Engineer: The target is a RelE/ParE family plasmid stabilization system protein from Collinsella, possibly just one domain of it, and the binder is a nanobody.

Target sequence: MRCWNVMMVRLVISKRAALEISGIAQYLKDELASPGAASSFIQEFRHQAKLACSFPSSHALCPHPELAQRGYRSFRVGRYVAIYSFTDDCLKILHVFHQS

Starting nanobody: QVQLVESGGGMVQPGGSLRLSCAASGFTFEYSVMSWVRRAPGKGPEWVSVISVPLDVMSYADSVEGRFTISRDNAKNTLYLQMNSLKPEDTALYYCARVILRRGDPVYDYWGQGTQVTVSS

Computed backbone of the complex, before any changes:
């Protein structure tokens, strides 16, 4: 039995991406007076980041280096886009920005 | 109205441990990137550690990695730094700070007053 089935790809968030996420959540809560939207953004971001990382069988089956040859993938959280790269061991969130 | 108050500093012998606390108020702590920064006598500020959002991903300066642990308690709006295996070179005033982007650049927009850590040689 291989250890791959019990391990998740390690998540890394760049300093820039972490600050972008922080700024979005603060903006939604404080400037738009929408604490529900801020909470939903954070929760959905966590969910999507875990989906991108947490499938040991999907990770073990997917030939990610070959599909990732262009360097980037993305997921959406509401109207925001997170850009990430990954290796066999690690997924790194690089940027989060509004799609416009 | 943002307030950051550090505590838990003191004098310890080399090899000792201390736990620093930072009580935060006036902002949404759980959405904030928080950092520990230290200033040794006669030196400029040195970054020590950061804890990110939305997941608590921690990062450390090479000089403290393996010895220091950053953590947070969002229910208590409190940031912590557990400092083990202390060395004389860890002697400094330790600040907690909130980190934001300003015009695309990371800056510390609020600081506490600092708490003194002194490791006697």
């Amino acid at each position: 039995m291989r250890c791959w089935n019990v391990m998740m790809v390690r998540l890394v968030i760049s300093k820039r991406a972490a600050l972008e996420i922080s700024g979005i959540a603060q903006y939604l809560k404080d400037e738009l007076a929408s604490p529900g939207a801020a909470s939903s953004f954070i929760q959905e971001f966590r969910h999507q980041a875990k989906l991108a990382c947490s499938f040991p069988s999907s990770h073990a089956l997917c030939p990610h280096p070959e599909l990732a040859q262009r360097g980037y993938r993305s997921f959406r959280v509401g109207r925001y886009v997170a850009i990430y790269s990954f290796t066999d061991d690690c997924l790194k969130i690089l940027h989060v920005f509004h799609q416009s | 109205q943002v307030q950051l108050v550090e505590s838990g500093g003191g004098m310890v012998q080399p090899g000792g441990s201390l736990r620093l606390s930072c009580a935060a108020s006036g902002f949404t702590f759980e959405y904030s990137v928080m950092s520990w920064v230290r200033r040794a006598p006669g030196k400029g500020p040195e970054w020590v550690s950061v804890i990110s959002v939305p997941l608590d991903v921690m990062s450390y300066a090479d000089s403290v990695e393996g010895r220091f642990t950053i953590s947070r308690d969002n229910a208590k709006n409190t940031l912590y730094l557990q400092m083990n295996s202390l060395k004389p070179e860890d002697t400094a005033l330790y600040y907690c700070a909130r980190v934001i982007l300003r015009r695309g650049d990371p800056v510390y927009d609020y600081w506490g007053q600092g708490t003194q850590v002194t490791v006697s040689s």

How does this design sit on the target?

Analyst: All the structures and outcomes here are computed predictions, so real binding may differ. Positions run sequentially along each chain, with no antibody numbering scheme.

The nanobody lies across a mostly helical surface. In CDR1, T28 hydrogen bonds to target Q26 and K29, S32 bonds to target Q26, and V33 touches target A18 and L19. Y31 rests among target A25, Q26, K29, A38 and I42, with a backbone hydrogen bond to target S22.

In CDR2, V53 meets target S22, while P54 nestles against target I21, I42, F45 and R46 and bonds to that arginine through its backbone. L55 reaches target L11 and R46, and V57 touches target I13. In CDR3, V99 and L101 lie against target L19, with L101 also reaching target E20. The G104 backbone bonds to target R16, and P106 leans on target K15.

Engineer: What does the swap V57Q in CDR2 do?

Analyst: It is predicted to be beneficial, and this variant becomes the baseline. Valine only rests against target I13, on a strand. Glutamine touches target V12 and I13 and hydrogen bonds to the I13 backbone, while binder P54 and L55 also gain contact with that isoleucine. A longer side chain ending in an amide plausibly suits a strand with backbone groups available for bonding.

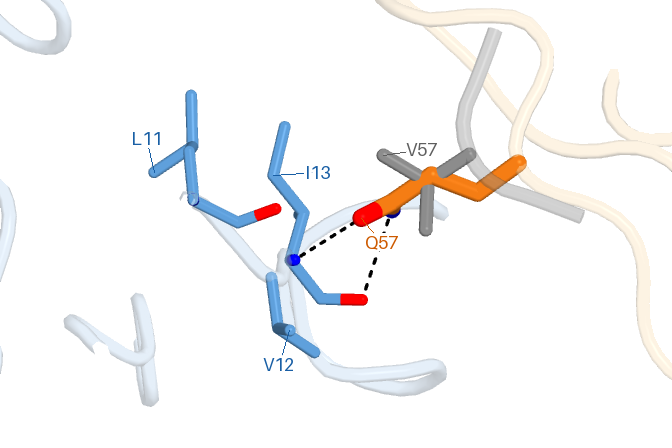
V57Q beside target L11, V12 and I13, with the old side chain in gray, the new one in orange and target residues in blue. Only one of the repeated predictions is pictured each time, with dashes for its possible hydrogen bonds; some don't hold up in repeat predictions, and the text doesn't count them.

Engineer: What about Y31F, L55F and G104T together, one in each CDR?

Analyst: That combination is expected to hurt badly, so the baseline stays. F31 keeps the tyrosine's contacts, F55 adds target R46, A49 and K50 to those of leucine, and T104 retains the backbone bond to target R16. Binder V53 also gains target A18 and I21. These contacts don't explain the loss, and this variant alone can't assign it to one swap.

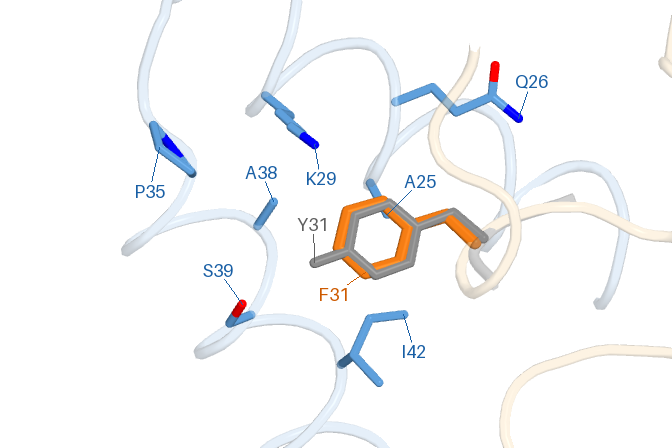
The Y31F swap among target A25, K29, A38 and I42.

Engineer: And Y31K alone?

Analyst: It is predicted to be strongly deleterious. Tyrosine lays its ring against target A25, K29, A38 and I42, whereas with lysine the nanobody has no reliable placement. A positive charge is probably ill suited to a largely nonpolar patch bordered by the target's own lysine.

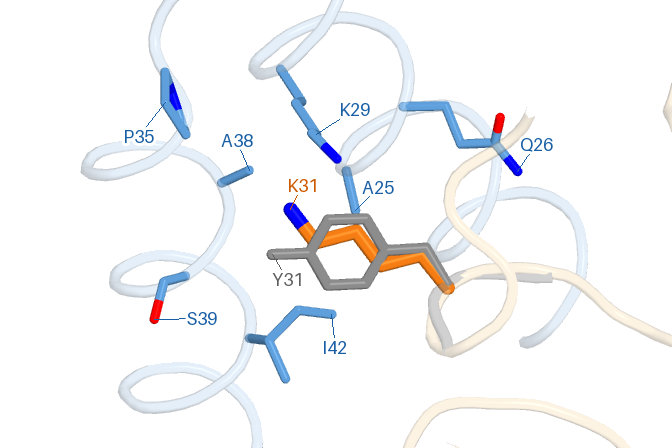
Y31K, laid onto the earlier design's pose, near target A25, K29, A38 and I42.

Engineer: How does an uncharged side chain fare there, with Y31M?

Analyst: This swap is predicted to be very harmful too. The complex is too uncertain to say what replaces the tyrosine's contacts. Methionine is nonpolar but flexible, which suggests that charge is not the whole problem and that losing the flat ring matters.

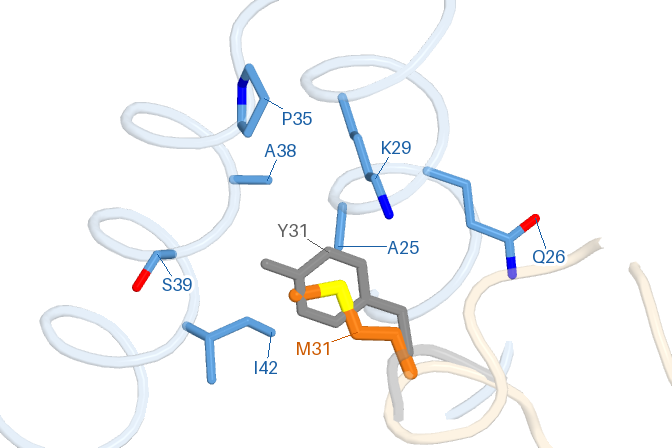
Position 31 in the Y31M variant, with target A25, K29, A38 and I42.

Engineer: What happens with Y31L?

Analyst: Leucine is also expected to hurt greatly, and the baseline keeps Y31. Again no dependable binding arrangement emerges. Taking lysine, methionine and leucine together, I infer that the patch around target A25, A38 and I42 prefers a broad aromatic face.

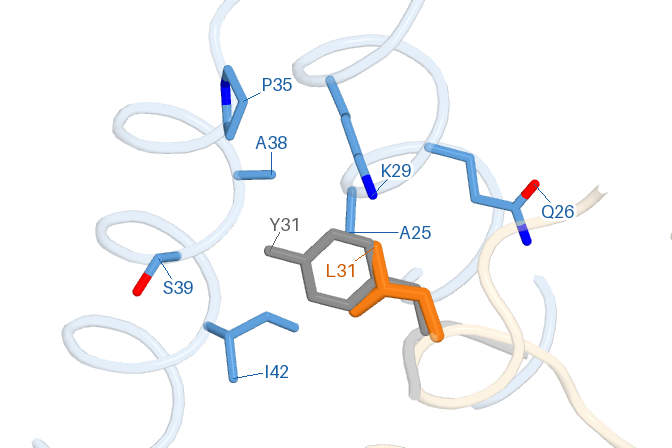
Y31L shown with target A25, Q26, K29, A38 and I42.

Engineer: Suppose T28S in CDR1 is combined with L55F and G104T.

Analyst: The set is predicted to be deleterious and is not carried forward. S28 keeps the hydrogen bond to target K29 but loses threonine's packing against it. F55 adds target R46 and K50, while T104 loses the backbone bond to target R16 and only grazes it. Glycine allows backbone shapes that threonine resists, so CDR3 may be strained. However, both unfavorable combinations contain L55F as well as G104T, leaving the cause open.

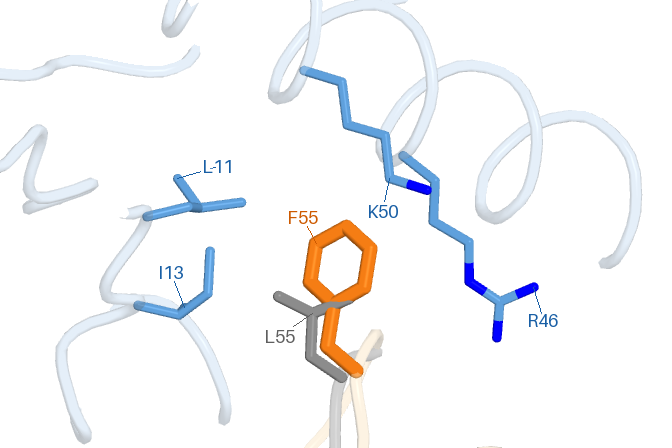
L55F next to target L11, I13, R46 and K50.

Engineer: What does V33M in CDR1 change?

Analyst: It is predicted to be neutral, so V33 stays. Valine touches target A18 and L19, and methionine touches target K15 and L19. Elsewhere, binder V53 gains target A18, but P54 loses its packing with target R46, as does Q57 with target I13. The longer side chain seems to trade contacts without a net gain.

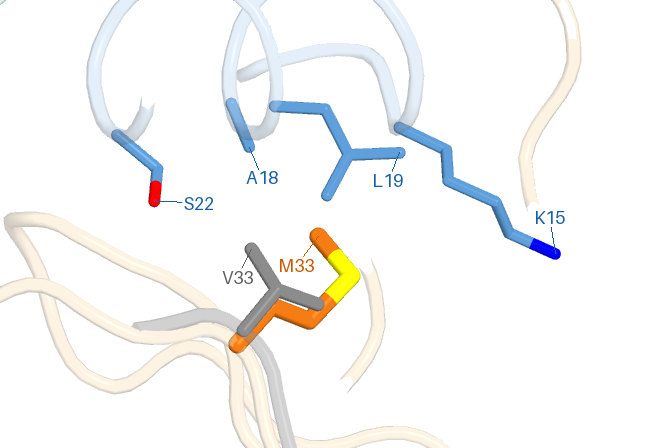
V33M alongside target K15, A18, L19 and S22.

Engineer: How about T28S, Y31F and L55F together?

Analyst: This variant is expected to help, and all three swaps enter the baseline alongside Q57. S28 still bonds to target K29, and F31 preserves the tyrosine's contacts. F55 keeps target L11 and I13 and extends to target R46, A49 and K50, spanning strand and helix. Binder P106 gains target K15, while Q57 loses target V12.

The wider reach of F55 is a plausible source of the gain, though this variant doesn't isolate it. Each of the earlier combinations has G104T in place of one of these swaps, so suspicion for those losses now falls on T104.

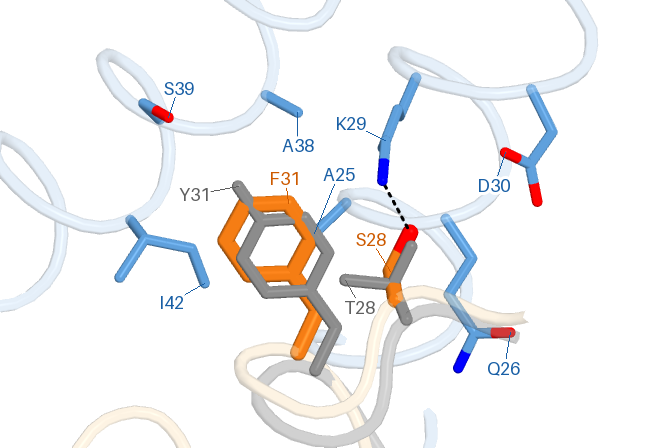
Y31F and T28S with target A25, Q26, K29, D30, A38 and I42.

Engineer: What comes of F31V with V53Y and P54I?

Analyst: Together they are predicted to be highly deleterious. In the baseline, F31 covers its nonpolar patch, V53 meets target S22, and P54 fits against target I13, I42, F45 and R46. The variant has no trustworthy position on the target. Losing the ring at 31 fits the earlier pattern, but a bulky residue at 53 or the loss of proline's rigidity could also contribute.

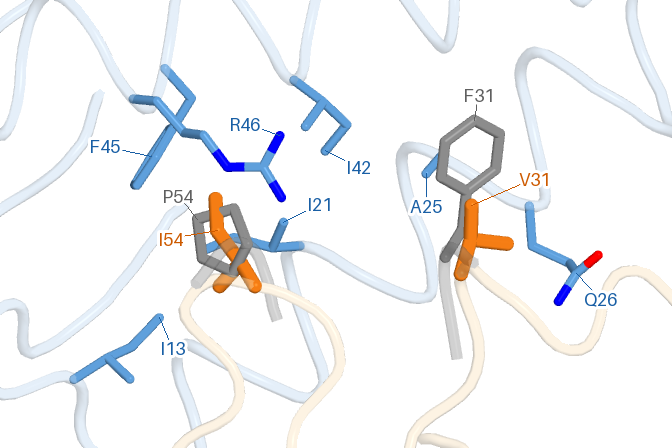
P54I and F31V amid target I13, I21, A25, I42, F45 and R46.

Engineer: And the single swap F55R?

Analyst: Arginine is expected to hurt severely. Phenylalanine lies against target L11, I13, R46, A49 and K50, and with arginine the nanobody can't be placed with any certainty. The swap would bring a positive charge to nonpolar side chains flanked by target R46 and K50, so poorer packing and repulsion are both likely.

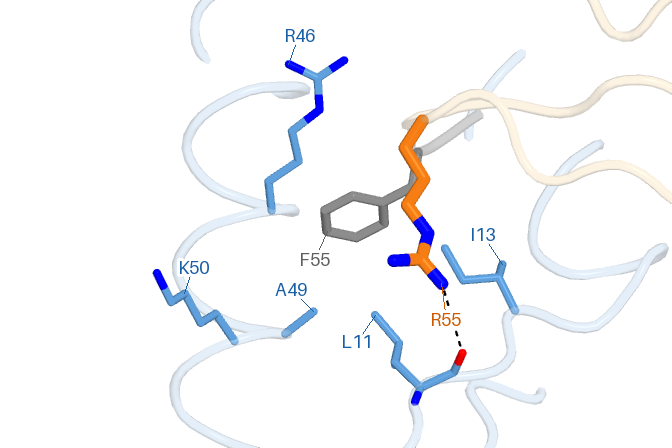
F55R near target L11, I13, R46, A49 and K50.

Engineer: What about a variant with S28E, P54W and Q57V?

Analyst: It is predicted to be very harmful, and the baseline stands. Beforehand, S28 bonds to target K29, P54 sits against target I13, I42, F45 and R46, and Q57 bonds to the backbone of target L11 and I13. Afterward, the arrangement is too doubtful to read contacts from. Tryptophan may be too large for the proline's site, but the swaps can't be separated.

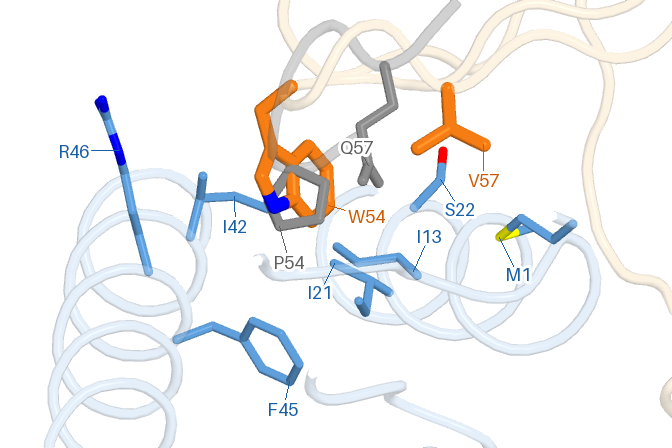
P54W and Q57V with target I13, I21, S22, I42, F45 and R46.

Engineer: How do S32H, V53I and the CDR3 swap I100L fare as a set?

Analyst: They are predicted to be strongly deleterious. The original contacts are modest: S32 brushes target S22 and Q26, V53 rests on target S22, and I100 just reaches target L19. Yet the variant yields no convincing complex. Larger residues at 32 and 53 might crowd the helix around target S22, although the contacts don't establish a cause.

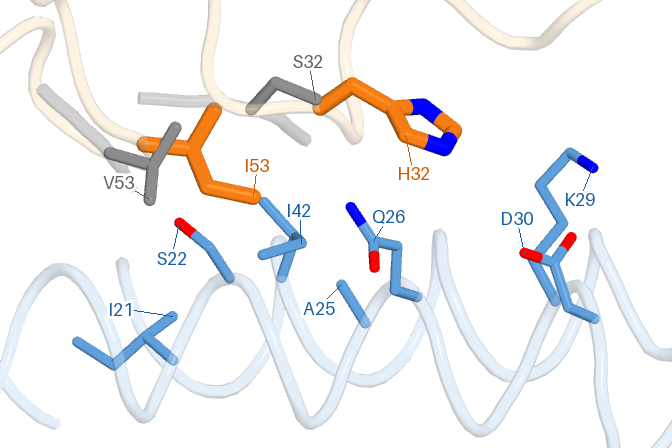
V53I and S32H beside target I21, S22, A25 and Q26.

Engineer: What is the effect of V99A in CDR3?

Analyst: It is predicted to be helpful and joins the baseline. Valine presses against target L19, which alanine hardly reaches. Binder L101 gains contact with target E20, while Q57 loses its hydrogen bonds to the backbone of target L11 and I13. A smaller residue may let CDR3 settle differently, but the contacts alone don't account for the gain.

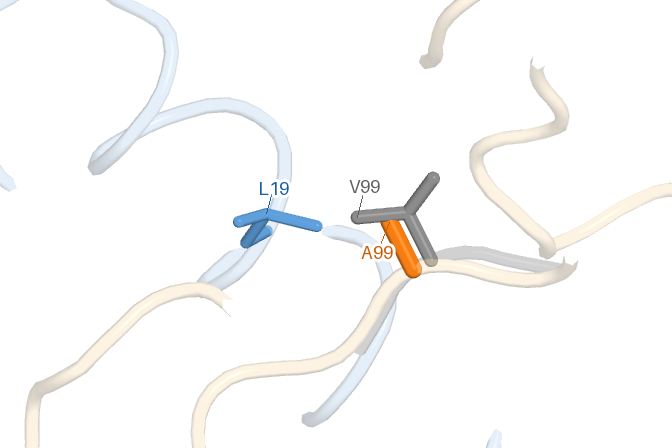
V99A next to target L19.

Engineer: Back in CDR2, what does F55W do?

Analyst: That swap is predicted to be harmless but brings no clear gain, so F55 remains. Tryptophan keeps target L11, I13 and A49 and adds target F45, giving up target R46 and K50. Binder Q57 regains packing and a hydrogen bond on the strand, but V53 loses target I21, and P54 loses packing with target I13 and R46. The larger ring appears to fit at some cost to its neighbors.

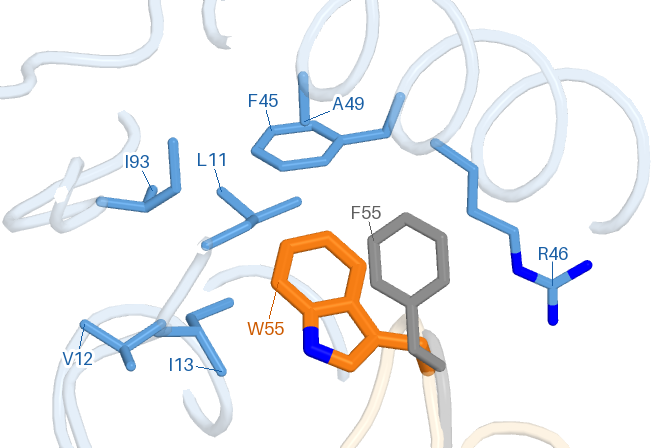
F55W among target L11, I13, F45, R46 and A49.

Engineer: And F55L, restoring the starting residue?

Analyst: The reversal is expected to hurt, so phenylalanine stays. Leucine holds target L11, I13 and R46 but falls short of target A49 and K50. Binder V53 loses target I21 and P106 loses target K15, although Q57 recovers its bonds to the strand. This swap isolates position 55 and supports the idea that an aromatic ring fills the site better.

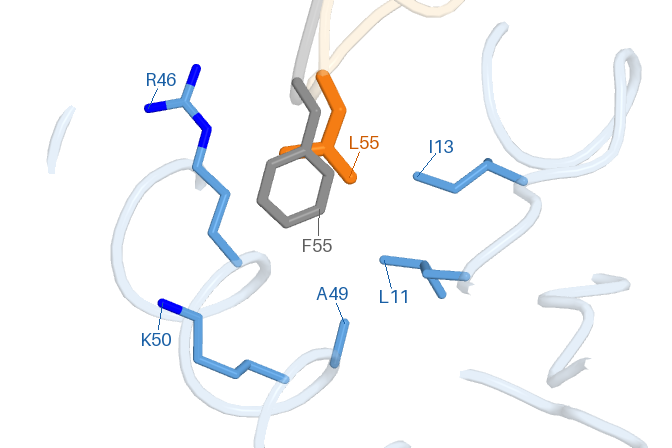
F55L shown against target L11, I13, R46, A49 and K50.

Engineer: What about restoring tyrosine in CDR1, with F31Y?

Analyst: It is predicted to be neutral, and the baseline keeps F31. Both residues contact target A25, K29, A38 and I42 and make the backbone bond to target S22. Tyrosine adds a hydrogen bond to the backbone of target S39 without evident benefit, suggesting that the ring matters more than the hydroxyl.

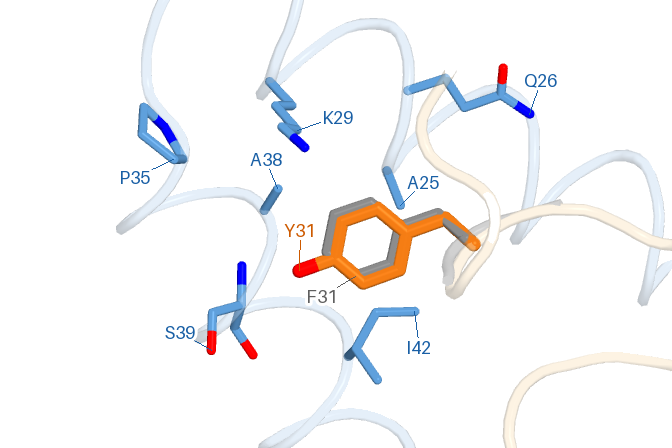
F31Y with target A25, K29, A38, S39 and I42.

Engineer: Which design comes out best overall?

Analyst: The one carrying T28S, Y31F, L55F, V57Q and V99A. It is predicted to be far better than the starting nanobody, and its interface is modelled with confidence.

Final nanobody: QVQLVESGGGMVQPGGSLRLSCAASGFSFEFSVMSWVRRAPGKGPEWVSVISVPFDQMSYADSVEGRFTISRDNAKNTLYLQMNSLKPEDTALYYCARAILRRGDPVYDYWGQGTQVTVSS

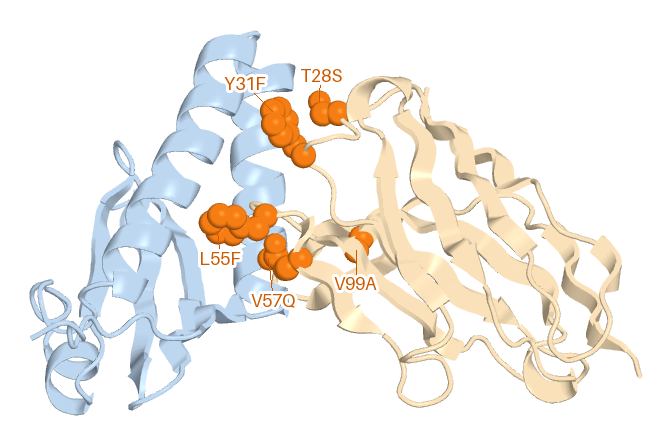
The whole final complex, with the target in pale blue, the binder in pale orange and side chains that differ from the start as orange spheres.

Engineer: So what does this target want from a binder?

Analyst: The predictions favor aromatic anchors at binder positions 31 and 55. At 31, phenylalanine or tyrosine covers target A25, K29, A38 and I42, while lysine, methionine and leucine are to be avoided. At 55, phenylalanine or tryptophan spans from target L11 and I13 to the helix bearing target A49. Leucine does less well there, and arginine far worse.

Between those anchors, the favored designs keep P54 against target I21, I42, F45 and R46, with compact residues at 32 and 53. They also keep G104, whose backbone bonds to target R16. These positions change only in combinations, so the case against enlarging each is less certain.

Glutamine is favored over valine at 57, though its strand bonds are absent from the final model, and alanine is favored over valine at 99. Position 33 accepts valine or methionine. At 28, a small polar residue can bond to target K29 or, in the final model, target D30, with no separate evidence that serine beats threonine.